Biochemist: The target is a GerMN domain-containing protein from Halococcus, possibly just one domain of it. Its sequence is: MGEGSLDLSDRETYSSDSYPYTIEYPSNWQVDETDPTEVSFTAANMPSSLTVFLREGAPSSVTLDQATEQFLSGYQQSAGENEMTNETLDRREVTLPNDSRATFLDLRLSSAEASMNIRQNAVLTLVGDTLYTAASTIPEMVYSSEVGQQVEDMLLSLTISGGSESTVTV

The binder is a nanobody, numbered sequentially along its chain, and starts as: QVQLQESGGGLVQAGGSLRLSCAASGTKVSKKYVGWYRQAPGKEREFVATIAWDGSTYYADSVKGRFTISRDNAKNTVYLQMNSLKPEDTAVYYCAVIKVSRFIRFYWGQGTQVTVSS

Co-folded model of the target and the binder:
Amino acid sequence: MGEGSLDLSDRETYSSDSYPYTIEYPSNWQVDETDPTEVSFTAANMPSSLTVFLREGAPSSVTLDQATEQFLSGYQQSAGENEMTNETLDRREVTLPNDSRATFLDLRLSSAEASMNIRQNAVLTLVGDTLYTAASTIPEMVYSSEVGQQVEDMLLSLTISGGSESTVTV
Amino acid sequence: QVQLQESGGGLVQAGGSLRLSCAASGTKVSKKYVGWYRQAPGKEREFVATIAWDGSTYYADSVKGRFTISRDNAKNTVYLQMNSLKPEDTAVYYCAVIKVSRFIRFYWGQGTQVTVSS
Repeated sequence: MGEGSLDLSDRETYSSDSYPYTIEYPSNWQVDETDPTEVSFTAANMPSSLTVFLREGAPSSVTLDQATEQFLSGYQQSAGENEMTNETLDRREVTLPNDSRATFLDLRLSSAEASMNIRQNAVLTLVGDTLYTAASTIPEMVYSSEVGQQVEDMLLSLTISGGSESTVTV
Repeated sequence: QVQLQESGGGLVQAGGSLRLSCAASGTKVSKKYVGWYRQAPGKEREFVATIAWDGSTYYADSVKGRFTISRDNAKNTVYLQMNSLKPEDTAVYYCAVIKVSRFIRFYWGQGTQVTVSS
């Protein structure tokens, strides 16, 4: 891949018609909302994406940490099925709008087949019985520290309405 | 299902030219990232060129100025024009459709042999 650039600072807001979330995504990225449980935003000039996906029906006993572990286990398995290896570079707690607690992940995927690395960042939050995940996928060769900060800002824009008090329970 | 068929490979003398074609079915090349990769015997597959759906193109340094990727949306076909060929360009050339979601997934053609004789 030759040198290209990615600028994620100019963003629009997506509001789901089916679920109570909004998220900012880069202007002019194409939106695919064919499946309302997995909405994707894809760059026109670079193999980069933002995806918001969700899974309903989490038992009330499941914690965000447990859901995160299950996500990472499934993610590692899915990466292997796509002939990629993965590595967690960072994992930390963050707060989303409406005081929703979330986990932020910084992941690296490696494709030996295409001789490339991919940086993925994800935010996971459990609101009610629904686990929401927003994840970016960006080739590492264009993932500067500035792009990484813009990715984080974009993911942290994820807002789940009507459920903010339920994510802080005693 | 995405299917890709490369054609246009063959034997050519150094300094010559070839044009590779990648005909796609099961997808629209105007809506995907499409690339050319190559693999010489005993080496890892390496990037050659890509074209994004807005028409942006990217090239490996080793081929810049000599190779040109292009797209014909009406024929659903992507081309690699290879000029000023060198023996080190000898490889099997693969077309790939690149899908991006939670993962970057490659859908490969069967490949076409390019042999550049000195």

Where does it sit?

Structural biologist: All structures and outcomes here are model predictions, untested by experiment. The nanobody's CDR1 and CDR2 meet the target loop from A43 to S48. CDR3 lies across strand residues, including I118 and T137, and reaches a helix bearing Y75, S78 and N82.

Biochemist: The first candidate changes the binder's Y to D at position 58 and V to P at position 100. What happens?

Structural biologist: Predicted binding is essentially unchanged. In CDR2, aspartate gives up tyrosine's hydrogen bond to the target's N45 backbone and only grazes E3. In CDR3, proline keeps valine's contacts with P47 and S48, leaves T137 and gains a backbone hydrogen bond to S49. The effects may cancel, or both may be small. The starting design remains the current lead.

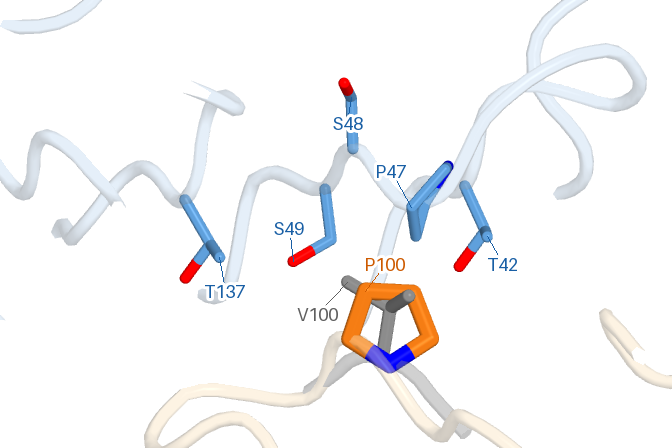
V to P at position 100 near the target's P47, S48 and S49, with the old side chain gray, the new one orange and target residues blue. Each close-up shows one of several predicted models, with close polar atoms joined by dashes; the text follows the consensus of the predictions, so the two can differ.

Biochemist: What about Y to R at position 33, in CDR1?

Structural biologist: A large predicted loss. Tyrosine rests against the target's T42, M46 and P47 and hydrogen bonds to the loop's backbone. With arginine, the complex has no reliable predicted arrangement. A flexible, charged chain is probably a poor replacement for a ring on this uncharged loop.

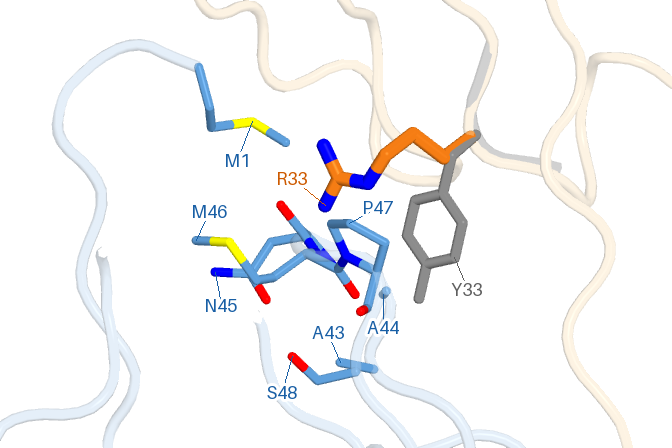
Y to R at position 33, laid onto the earlier design's pose, beside target residues A43 to S48.

Biochemist: And F to N at position 106, in CDR3?

Structural biologist: Predicted binding is sharply reduced. Phenylalanine covers the target's A114 and M116, whereas the small, polar asparagine just brushes M84 and M116. The binder's R105 also loses its hydrogen bond to N82, and its W108 leaves E113. This greasy patch seems to need hydrophobic bulk.

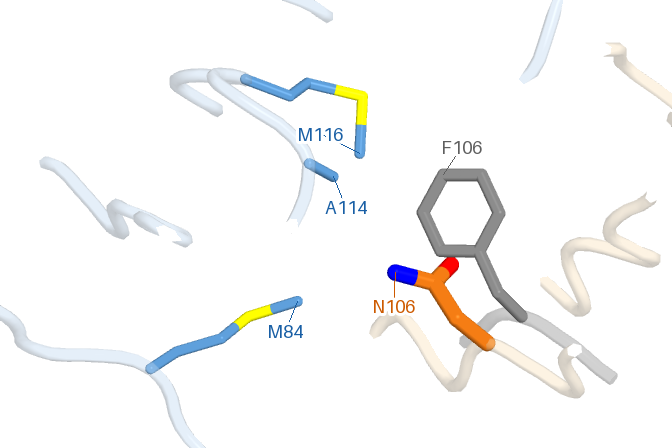
F to N at position 106, with the target's M84, A114 and M116.

Biochemist: Suppose we combine Y to W at position 33 with D to H at position 54.

Structural biologist: That is expected to be a much weaker binder, with no dependable pose. The original residues both hold the target loop, D54 from CDR2 through a backbone hydrogen bond to A44 and contact with N45. Tryptophan may be too bulky, but either substitution could be responsible.

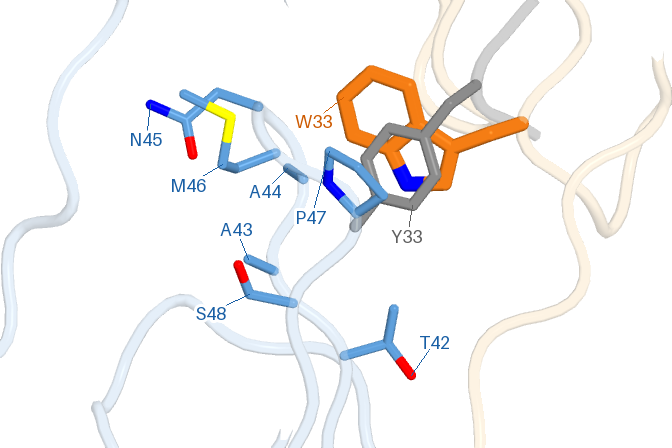
Y to W at position 33, with target residues T42 to S48.

Biochemist: How does V to P at position 100 fare with I to F at position 104?

Structural biologist: Predicted binding is improved. In CDR3, phenylalanine keeps isoleucine's contacts with the target's I118 and T137 and extends to P47 and L109, plausibly filling a hydrophobic hollow. Proline may stiffen CDR3, and its backbone hydrogen bonds to S49 and T137 replace those of the binder's S101. The binder's R105 also gains a salt bridge with E81. Neither substitution can take sole credit, and both pass into the current lead.

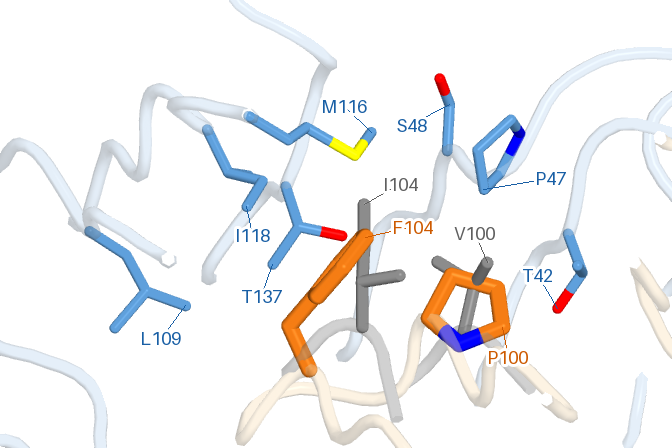
I to F at position 104 and V to P at position 100, with the target's P47, L109, I118 and T137.

Biochemist: What does D to V at position 54 do?

Structural biologist: It is predicted to be harmful. Valine still touches the target's A44, but the backbone hydrogen bond and the N45 contact disappear. Aspartate often stabilizes tight turns, so it may hold CDR2's backbone in position.

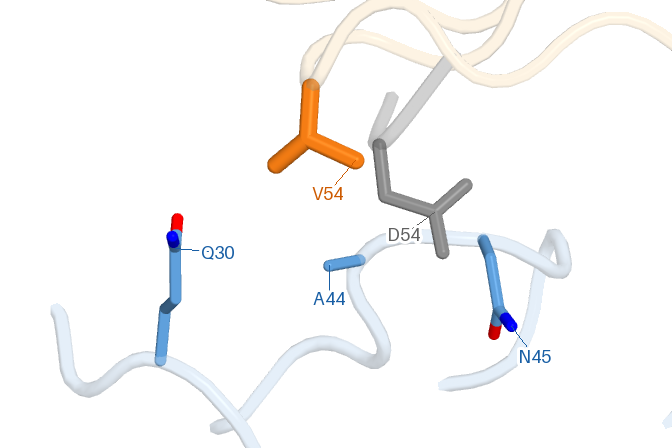
D to V at position 54, near the target's Q30, A44 and N45.

Biochemist: And Y to F at position 33?

Structural biologist: A predicted gain. In the design it is compared with, tyrosine touches the target's M46 and P47 but no longer makes its hydrogen bonds. Phenylalanine keeps those contacts and adds A44 and N45. Shedding an idle hydroxyl may let the ring settle closer. F33 joins the current lead.

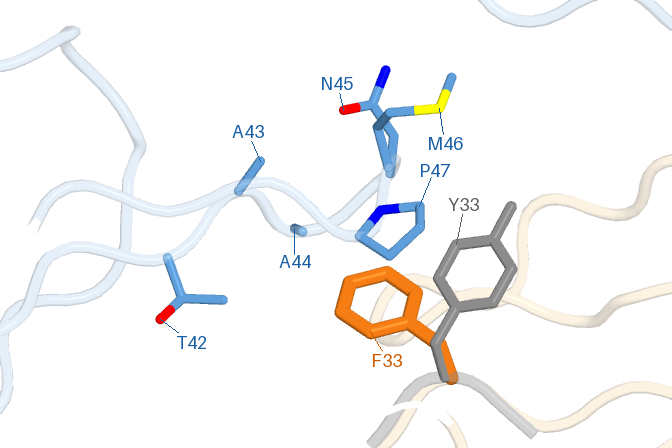
Y to F at position 33, against target residues T42 to P47.

Biochemist: What follows from F to D at position 33?

Structural biologist: Predicted binding is greatly reduced, and the placement becomes uncertain. Aspartate cannot reproduce the ring's coverage of the target's A44 through P47, and burying its charge there would likely be costly.

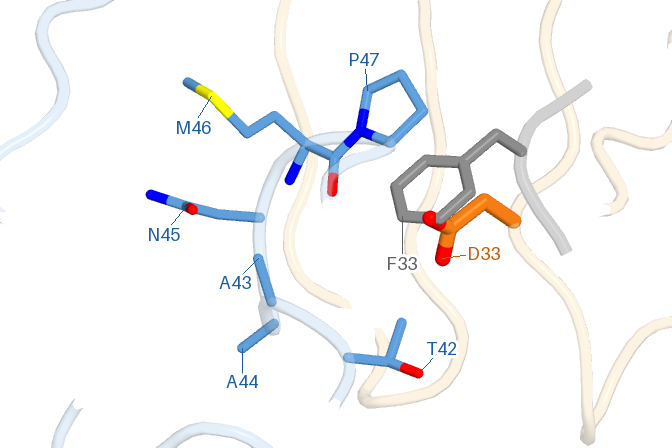
F to D at position 33, with target residues T42 to P47.

Biochemist: How about F to Y at position 106?

Structural biologist: That makes for a weaker predicted binder. Tyrosine keeps the backbone hydrogen bond to the target's N82 and the contacts with M84, A114 and M116, but loses S111. The binder's F104 also slips off P47. The hydroxyl may crowd a snug, largely nonpolar site.

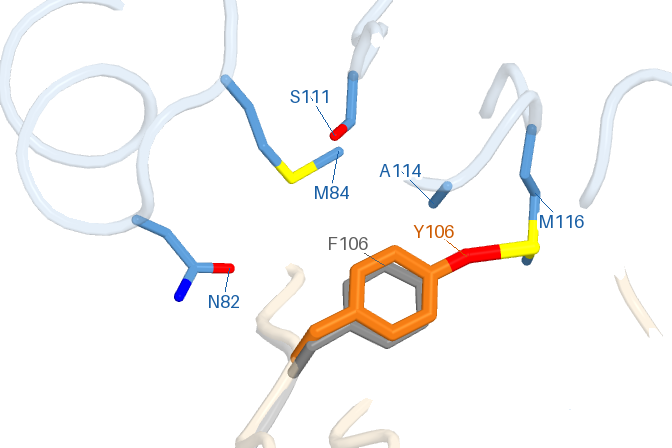
F to Y at position 106, among the target's N82, M84, S111, A114 and M116.

Biochemist: And D to M at position 54?

Structural biologist: A predicted loss. Like valine, methionine touches only the target's A44, without the backbone hydrogen bond or the N45 contact. Since branched and flexible hydrophobic chains behave alike, the absence of aspartate is the likely cause.

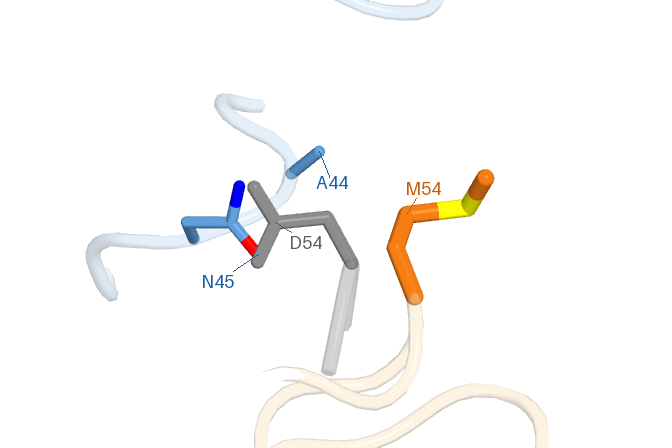
D to M at position 54, beside the target's A44 and N45.

Biochemist: Take F to N at position 33 with W to L at position 53.

Structural biologist: The pair is predicted to be very harmful. Asparagine retains only the target's P47. In CDR2, leucine keeps the backbone hydrogen bond to A44 but loses tryptophan's packing against Q30, T42 and A44. Removing both rings probably leaves the loop poorly covered, though their shares cannot be separated.

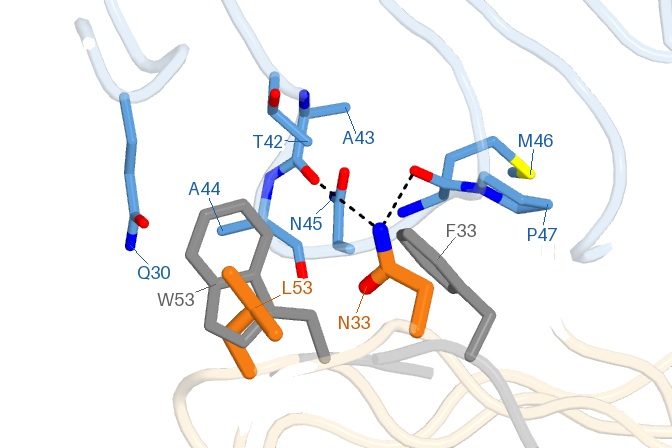
F to N at position 33 and W to L at position 53, with the target's Q30 and T42 to P47.

Biochemist: What of W to Y at position 53 with R to Y at position 105?

Structural biologist: Predicted binding is reduced. Y53 touches the same target residues as tryptophan but lacks the backbone hydrogen bond to A44. In CDR3, Y105 preserves arginine's hydrogen bond to S78 and its contact with N82, but cannot form the salt bridge with E81. The binder's F104 also loses L109. Either substitution could account for the result.

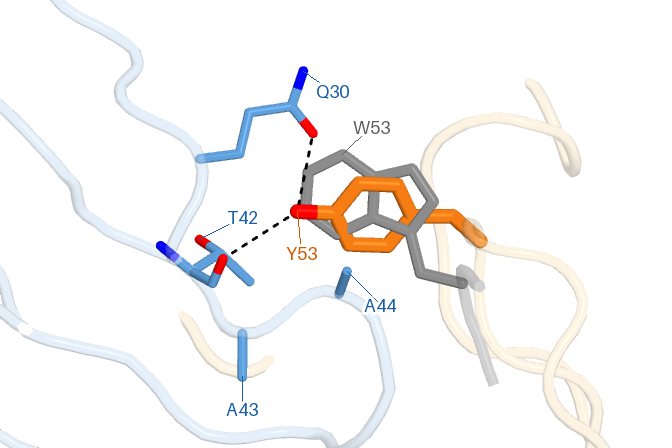
W to Y at position 53, near the target's Q30, T42, A43 and A44.

Biochemist: And F to L at position 33?

Structural biologist: A large predicted loss, with no convincing pose. Leucine is hydrophobic too, so greasiness alone appears insufficient. The target's stretch from A44 to P47 seems to prefer a flat ring.

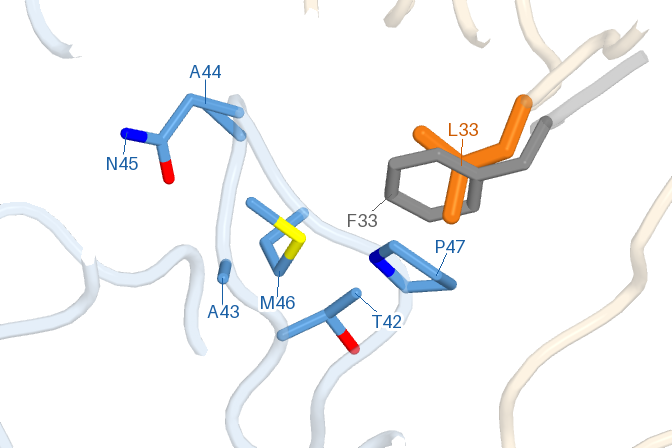
F to L at position 33, with target residues T42 to P47.

Biochemist: What happens with A to R at position 52, in CDR2?

Structural biologist: Predicted binding is severely reduced. Alanine's methyl group sits against the target's N45, and with arginine no trustworthy complex emerges. There is probably no room for a long, charged side chain.

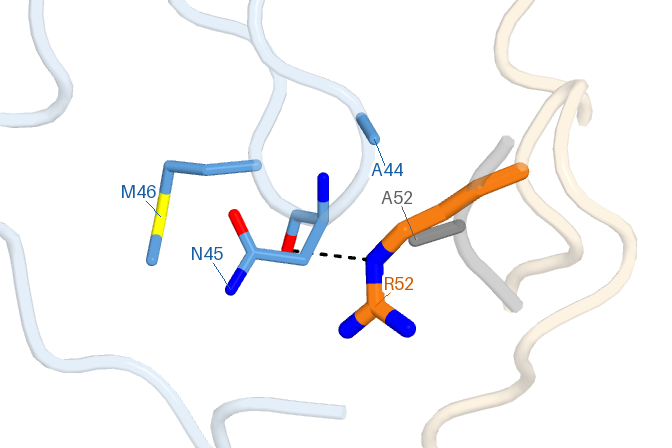
A to R at position 52, beside the target's A44, N45 and M46.

Biochemist: Consider F to H at position 33 with W to R at position 53.

Structural biologist: Together they are predicted to be harmless, with no clear advantage. Histidine covers less of the target loop, but keeps M46 and P47 and hydrogen bonds to the M46 backbone. Arginine retains the backbone link to A44 and adds hydrogen bonds to Q30, T42 and A43. Polar interactions may make up for lost packing. The current lead stays as it is.

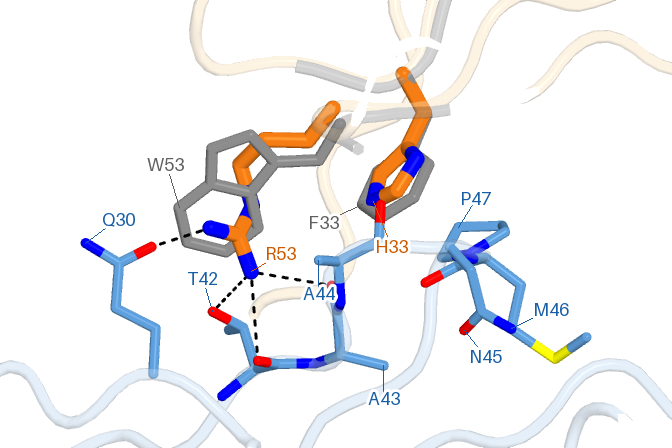
F to H at position 33 and W to R at position 53, with the target's Q30 and T42 to P47.

Biochemist: How does F to S at position 104 do?

Structural biologist: It is expected to be a far weaker binder, and its position on the target is unresolved. Serine would presumably leave a cavity where the ring meets the target's P47, L109, I118 and T137.

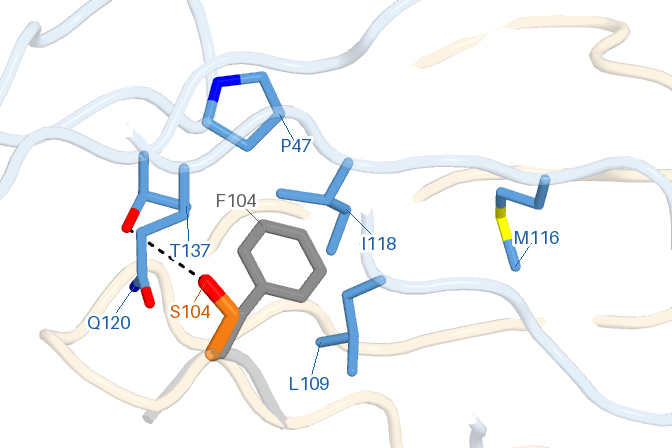
F to S at position 104, among the target's P47, L109, I118 and T137.

Biochemist: And F to L at position 104?

Structural biologist: Also a large predicted loss. Leucine keeps the target's I118 and T137 but, like the original isoleucine, misses P47 and L109. The binder's R105 loses its salt bridge and its F106 the backbone bond to N82. This suggests that the ring both fills the hollow and positions its CDR3 neighbours.

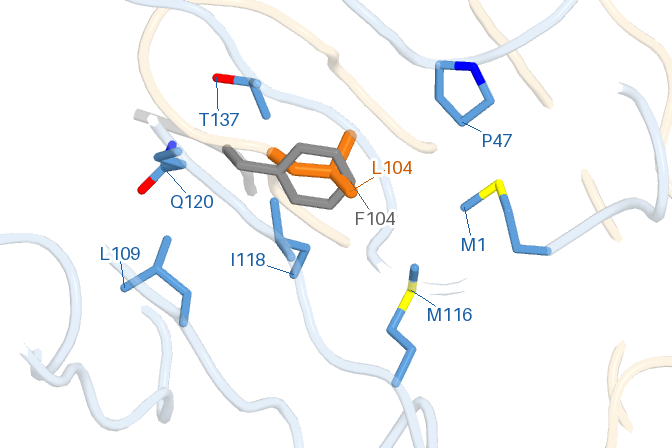
F to L at position 104, with the target's P47, L109, I118 and T137.

Biochemist: What about K to E at position 32, in CDR1?

Structural biologist: It is predicted to be helpful, and enters the current lead. Neither lysine nor glutamate makes lasting contact with the target, so direct contacts do not explain the gain. The binder's F33 picks up T42 and its P100 gains a backbone hydrogen bond to T137, which may reflect a shift in the loops.

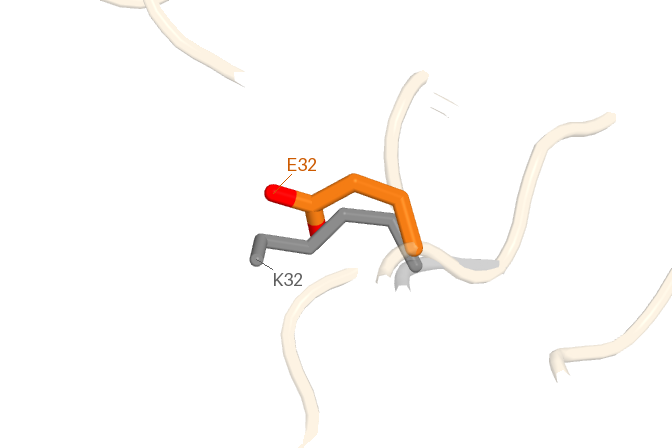
K to E at position 32, with no target residue close enough to be drawn.

Biochemist: Which design is best overall?

Structural biologist: That one, with E32, F33, P100 and F104. Its modelled interface is confident, and predicted binding is greatly improved over the start. Its sequence is: QVQLQESGGGLVQAGGSLRLSCAASGTKVSKEFVGWYRQAPGKEREFVATIAWDGSTYYADSVKGRFTISRDNAKNTVYLQMNSLKPEDTAVYYCAVIKPSRFFRFYWGQGTQVTVSS

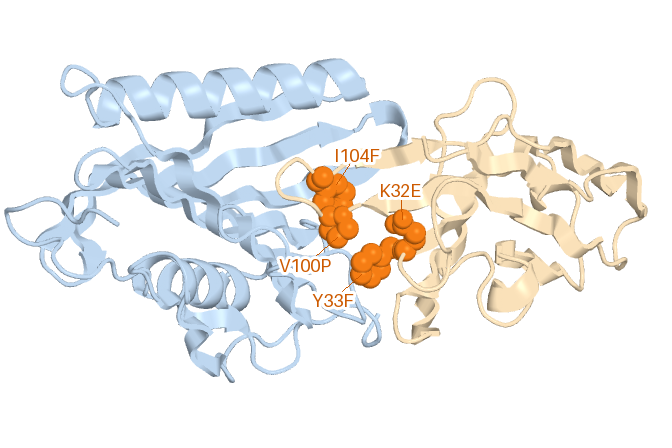
The final complex, with the target pale blue, the binder pale orange and side chains that differ from the start as orange spheres.

Biochemist: So what does this target want from a binder?

Structural biologist: The predictions favor phenylalanine at three binder positions: 33 against the target loop around M46 and P47, 104 in the hollow by L109 and I118, and 106 against M84, A114 and M116. In CDR2 they favor a small residue at 52 and aspartate at 54. Position 53 suits tryptophan, or arginine when paired with histidine at 33. Proline at 100 fits alongside F104, arginine at 105 complements the target's E81, and glutamate is preferred to lysine at 32.

The predictions argue against charged or aliphatic side chains at 33, smaller ones at 104, asparagine or an added hydroxyl at 106, arginine at 52, and hydrophobic replacements at 54.